# Side-chain replacements in a minibinder against a DUF2147 protein

The site on this DUF2147 domain-containing protein from Acidobacteriaceae posed a problem of mixed chemistry: a hydrophobic loop lay beside strands bearing arginines and tyrosines. A binder had to cover greasy side chains while leaving nearby polar groups with water or a partner. All structures and outcomes here were computed, and none was tested experimentally.

Target sequence: MLKLIAGLFLVIAATAQAEEPGVLGNWVEPTGSVIRIAPCGQELCARLIAISKQAPTRFDSNNPDKAKRNQPLCGLTIGHGFHLSDQNHADGGYLYDPKSGRTYHGSMARNGDRLELRGYVGIKLFGRTEVWSRVGNVSECIA

Starting minibinder, 72 residues in three helices: SEREKLVAKYEAEMKVLVDKIEAEKDLAEKQKLFDQLVVPAKKYVEVIGLDSNPDFNVDDFVQALRDFFLNN

Modelled complex:
Amino acid sequence: MLKLIAGLFLVIAATAQAEEPGVLGNWVEPTGSVIRIAPCGQELCARLIAISKQAPTRFDSNNPDKAKRNQPLCGLTIGHGFHLSDQNHADGGYLYDPKSGRTYHGSMARNGDRLELRGYVGIKLFGRTEVWSRVGNVSECIA
Amino acid sequence: SEREKLVAKYEAEMKVLVDKIEAEKDLAEKQKLFDQLVVPAKKYVEVIGLDSNPDFNVDDFVQALRDFFLNN
């Protein structure tokens, strides 16, 4: 009985390795939403798993595609295409900002419990860095 | 090479203006600084060949920069 629980825990622990140090895991952005960074195929993706109580809407209402404007923010993938150069640095990705409806090139750099997300147009010089803070497990929102 | 020198020149000019734009709190002054940024930004795009991509549109690029720096 204990060995079966330990085996099930090992399977759960394997999925928890997506929350290892580095860029992976759960991060709170400055307004209070939580983003999970995890493998998605051969790349890393960023997915909204909790929406700030201060968010003006629960929907992707500024999406450039009118058909998507009623999709929930909860569970939305806002980052994709990232590849690690090492555990603390990911590059080559795209970041979608639901507030503006715009997509930018993206890169990530982790320093301790802080994750620097750089969104940029064309080259990194035309960019801005936002700092996210690592958090533990959170109650994930339900779309 | 001459191309590498032009790249470095435009990057230096743009960095100064980007730093000024990000530090400026007055929207009217930000707009003036942004208008100054557009000139070296267009030259840089030409020097690095980004505008030879058939999907590239310079007006869309300038608008994306404007939205990024001014409309945040």

The target's loop presented V121, I123, L125 and F126, while its strands contributed R102, Y104, G119, Y120, G127 and R128. Each step made one replacement in the best design so far.

## E22N

Binder E22, in helix 1, formed a salt bridge with target R128. The binder bearing E22N far outperformed the starting design in the predictions, and the replacement was carried forward. N22 hydrogen-bonded to the target's G127 backbone and rested against R128, suggesting that an amide suited this strand better than a charge. Elsewhere, binder E11 gained target L125 and binder F68 exchanged F126 for Y120, while binder V18 and F61 lost F126 and V121, respectively.

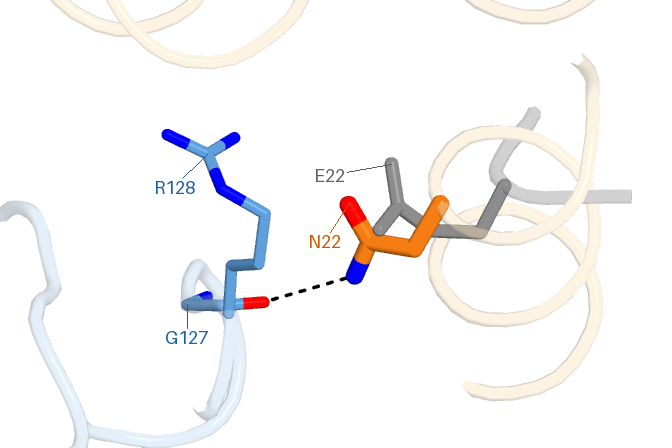
E22N beside target G127 and R128, with the old side chain gray, the new one orange and target residues blue. In every panel, a dashed line is a polar contact in that particular model; a bond that most other predictions lack is treated as absent in the text.

## F61W

Binder F61, in helix 3, lay against target F126. Modelling of F61W indicated impaired binding, so phenylalanine stayed. W61 still touched F126, and the contacts did not explain the loss.

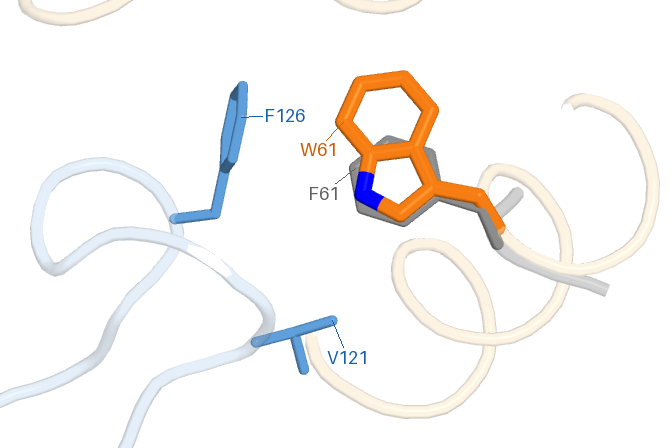
F61W with target V121 and F126.

## F68W

Binder F68, in helix 3, nestled among target Y104, G119, Y120, V121, G127 and R128, with a backbone hydrogen bond to R128. With F68W, predicted binding was greatly diminished. No reliable pose emerged, perhaps because the larger ring did not fit this niche.

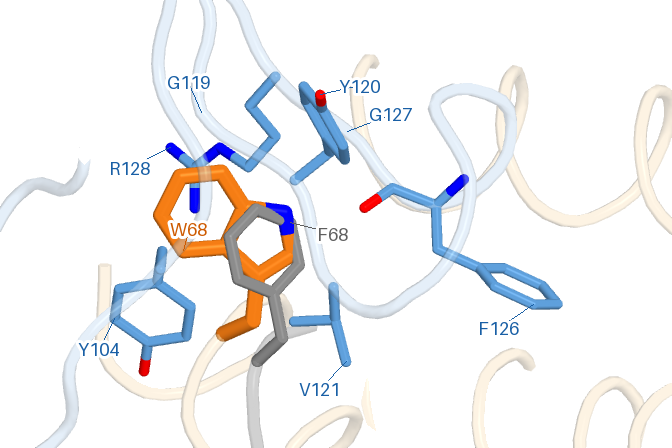
F68W among target residues including Y104, V121 and R128.

## F61V

Valine replaced binder F61, whose ring met target F126. This binder was predicted to fall far short of the best design so far. It could not be placed confidently; a short, branched side chain probably left a gap beside F126.

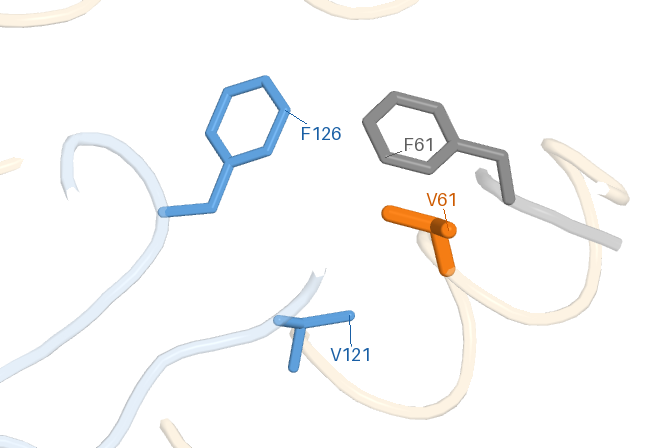
F61V with target V121 and F126.

## F69L

Binder F69, in helix 3, also leaned on target F126. The prediction for F69L was severely impaired binding. The complex had no dependable arrangement, suggesting that hydrophobicity alone could not substitute for the phenyl ring.

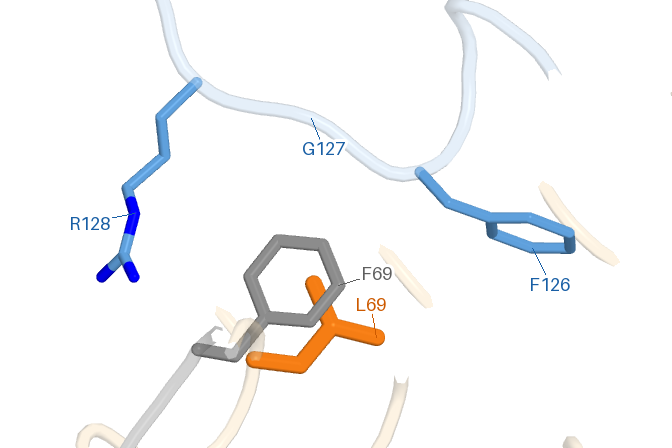
F69L with target F126, G127 and R128.

## Y44W

Binder Y44, in helix 2, touched target I123. With Y44W, computed binding was enhanced, and the replacement was kept alongside E22N. W44 reached both I123 and F126, and binder F69 gained target G127. The broader ring probably covered more of the hydrophobic loop.

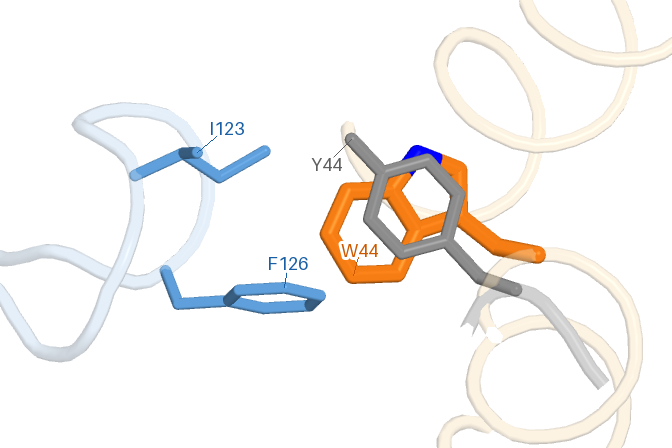
Y44W with target I123 and F126.

## W44M

Methionine replaced binder W44, which spanned target I123 and F126. The resulting binder fell far below the best design so far in predicted binding. M44 only grazed I123, so a flexible chain seemed a poor substitute for a broad ring. Binder A41 and F61 picked up target F126 and V121, respectively, while binder F68 lost Y120.

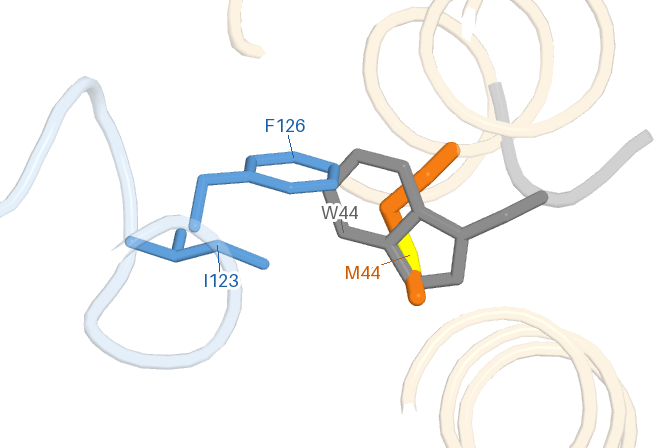
W44M with target I123 and F126.

## F69I

Binder F69 now contacted target F126 and G127. Modelling of F69I pointed to greatly impaired binding. No trustworthy pose was found. Isoleucine lacks a flat face and branches near the backbone, and either feature may have disturbed the fit.

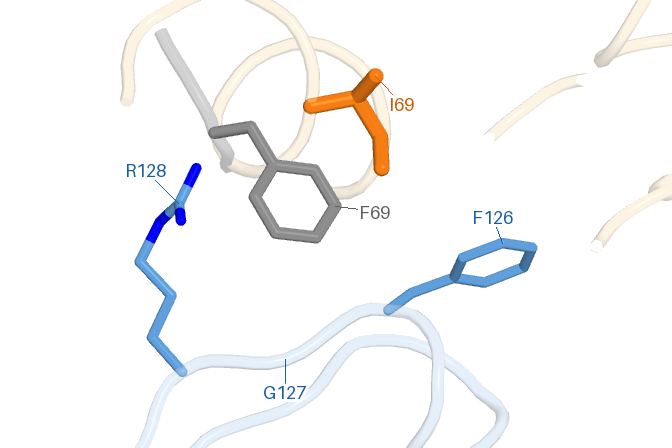
F69I with target F126, G127 and R128.

## F68S

Serine replaced binder F68 in its niche among target Y104, V121 and the neighbouring strand residues. Predicted binding was sharply diminished. S68 touched Y104 and made backbone hydrogen bonds to Y104 and R128. Binder D60 gained a salt bridge to target R102, and binder A64 and F61 met R102 and V121, respectively. These additions apparently could not repay the lost ring packing.

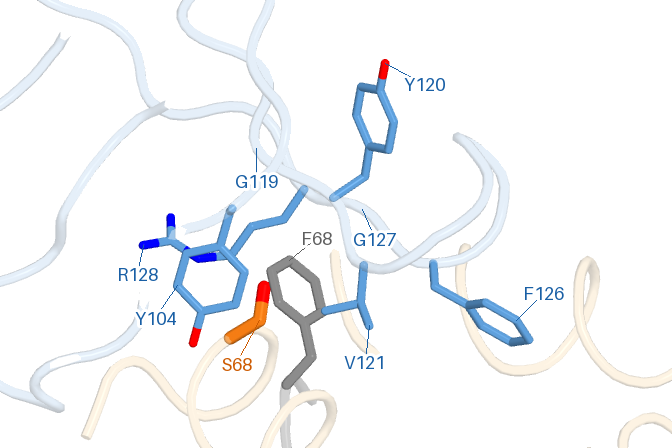
F68S among target residues including Y104, V121 and R128.

## N72Q

Binder N72, at the chain's end, only brushed target S100. The binder bearing N72Q was predicted to perform like the best design so far, and was not kept. Q72 lay against target R128 and hydrogen-bonded to it, but such a bond from a presumably mobile terminus may have been worth little.

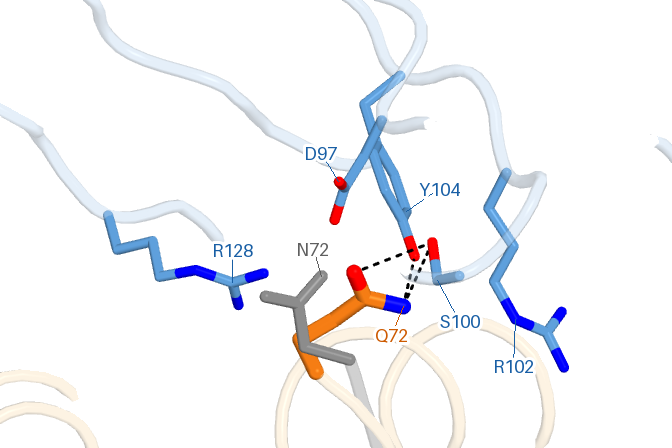
N72Q with target residues including S100 and R128.

## F68E

Glutamate replaced binder F68, whose contacts included target Y104, V121 and R128. The calculation indicated heavily impaired binding. No convincing pose resulted; despite the nearby arginine, a carboxylate probably could neither replace the ring's packing nor shed its water cheaply.

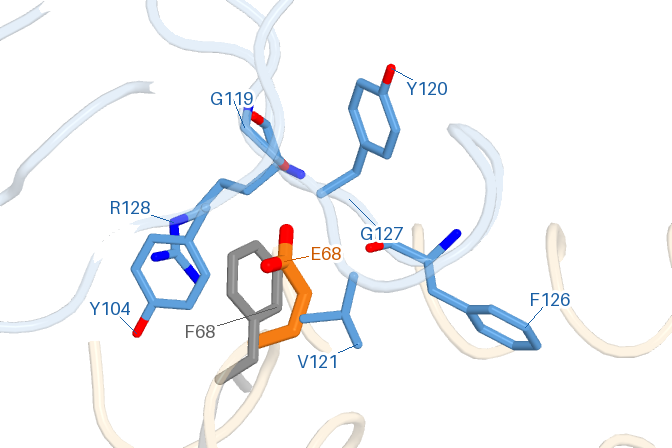
F68E, with the variant laid onto the earlier design's pose, near target Y104, V121 and R128.

## N22S

Binder N22 hydrogen-bonded to the target's G127 backbone and touched R128. With N22S, expected binding was much diminished. S22 scarcely reached G127, binder F68 lost its backbone hydrogen bond to R128, and binder F69 lost G127. Serine was probably too short to secure the binder against this strand.

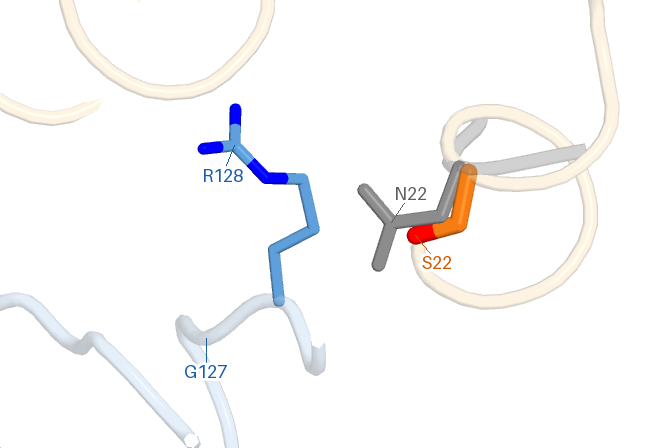
N22S with target G127 and R128.

## E11V

Binder E11, in helix 1, rested on target L125. The binder bearing E11V roughly matched the best design so far in the predictions, and glutamate stayed. V11 made only glancing contact with L125, and binder F69 lost target G127, suggesting that neither contact was decisive.

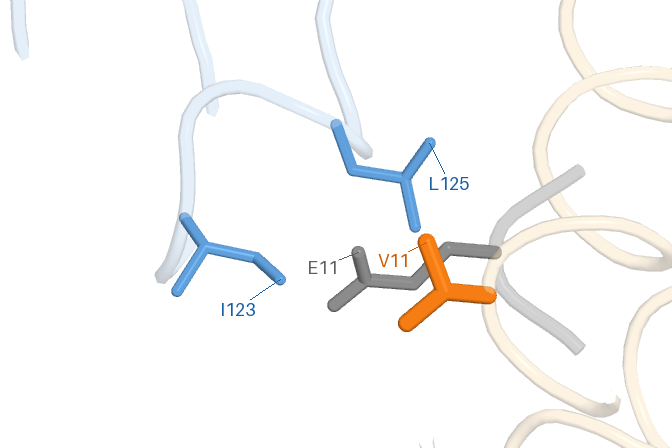
E11V with target I123 and L125.

## F69H

Histidine replaced binder F69 against target F126 and G127. Modelled binding was strongly impaired. H69 kept F126 but lost G127. Taken with leucine and isoleucine, this suggested that the position needed a side chain both aromatic and nonpolar.

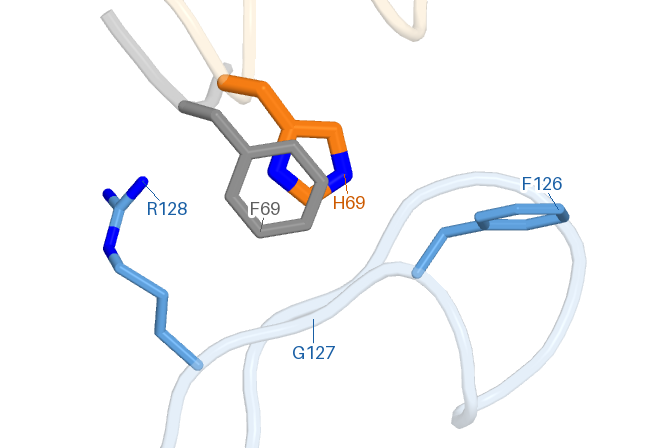
F69H with target F126, G127 and R128.

## F61M

Binder F61 bordered target F126. With F61M, predicted binding was diminished. M61 found no lasting target contact, binder D67 lost its salt bridge to target R102, and binder F69 lost G127. Phenylalanine's size and shape seemed to fit best, with methionine and tryptophan less damaging than the small valine.

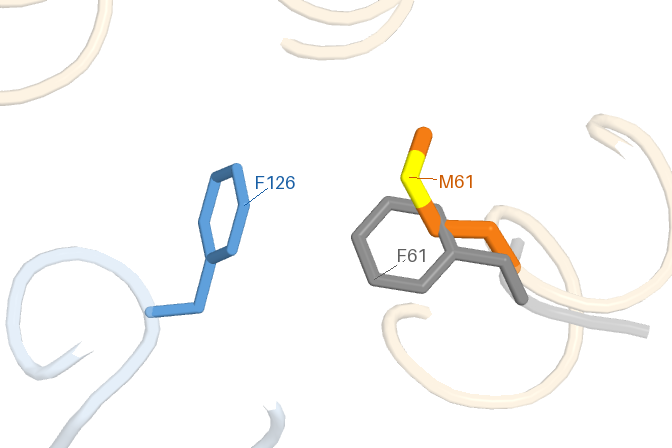
F61M with target F126.

## L65D

Binder L65, in helix 3, sat against target V121 and F126. The binder bearing L65D underperformed the best design so far by a wide predicted margin. It took a different pose, in which D65 touched target I123 and K124, hydrogen-bonded to their backbones and formed a salt bridge with K124. A charge was probably incompatible with the original hydrophobic seat.

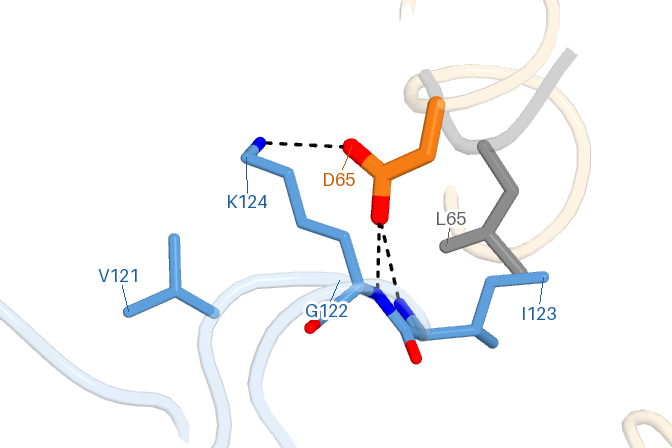
L65D, with the old binder laid onto the new pose, near target V121, G122, I123 and K124.

## P40I

Binder P40, in helix 2, had no consistent contact with the target. Modelling of P40I indicated improved binding, and the replacement was carried forward. I40 had no such contact either, so contacts did not explain the gain. Removing a proline may have steadied the helix carrying W44.

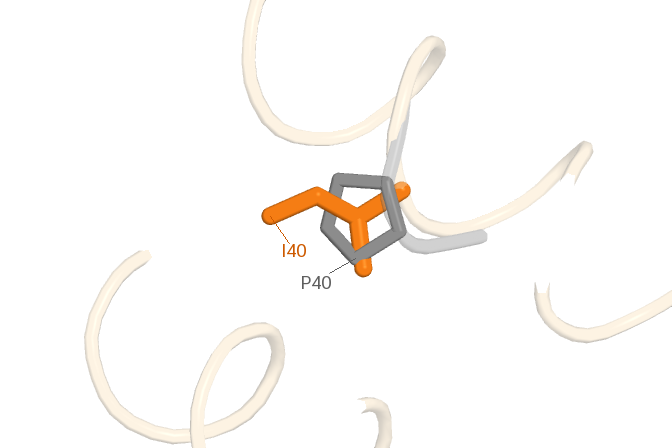
P40I, with no target residue close enough to be drawn.

## V18L

Binder V18, in helix 1, lightly touched target L125 and G127. With V18L, computed binding was diminished, and valine stayed. L18 pressed against L125 and F126, and binder K15 gained L125, but binder F68 lost target Y120. The added bulk may have shifted the binder out of its better fit.

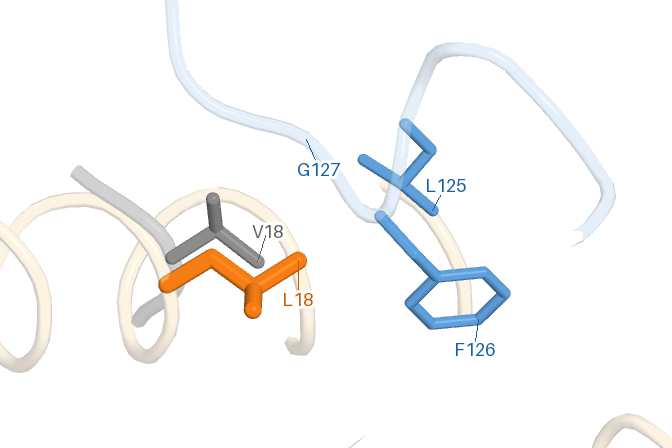
V18L with target L125, F126 and G127.

## E22N, P40I and Y44W together

The best design overall carried these three replacements. It was predicted to bind far better than the start, with a confidently modelled interface.

Final sequence: SEREKLVAKYEAEMKVLVDKINAEKDLAEKQKLFDQLVVIAKKWVEVIGLDSNPDFNVDDFVQALRDFFLNN

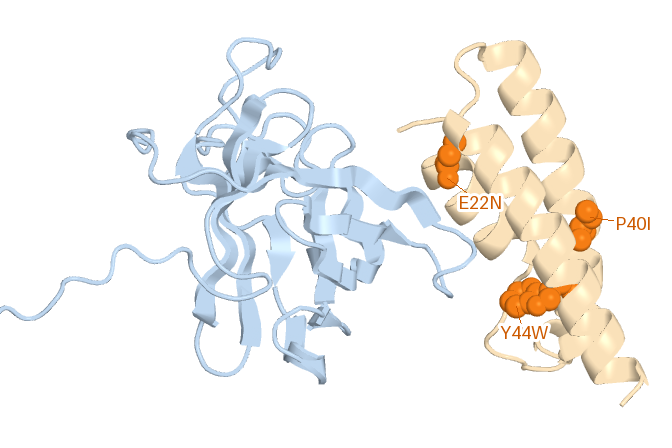
The final complex, with the target pale blue, the binder pale orange and the side chains changed by E22N, P40I and Y44W as orange spheres.

The predictions favored a close-fitting hydrophobic surface around target F126 and its loop, supplied by binder M14, A41, W44, F61, L65 and F69, with binder F68 seated between the loop and the strands. Phenylalanine beat every alternative tried at 61, 68 and 69, whereas position 44 did best with tryptophan. At the polar edge, they favored asparagine at binder position 22, bonded to the target's G127 backbone. Binder D67 kept its salt bridge to target R102, although it was never varied. Away from the contacts, isoleucine was preferred to proline at binder position 40.

On the binder, the predictions argued against charge at 65 or 68, tryptophan at 61 or 68, serine at 22 or 68, histidine at 69, leucine at 18, and non-aromatic substitutes for the interface rings. Added hydrogen bonds and salt bridges did not make up for lost hydrophobic packing.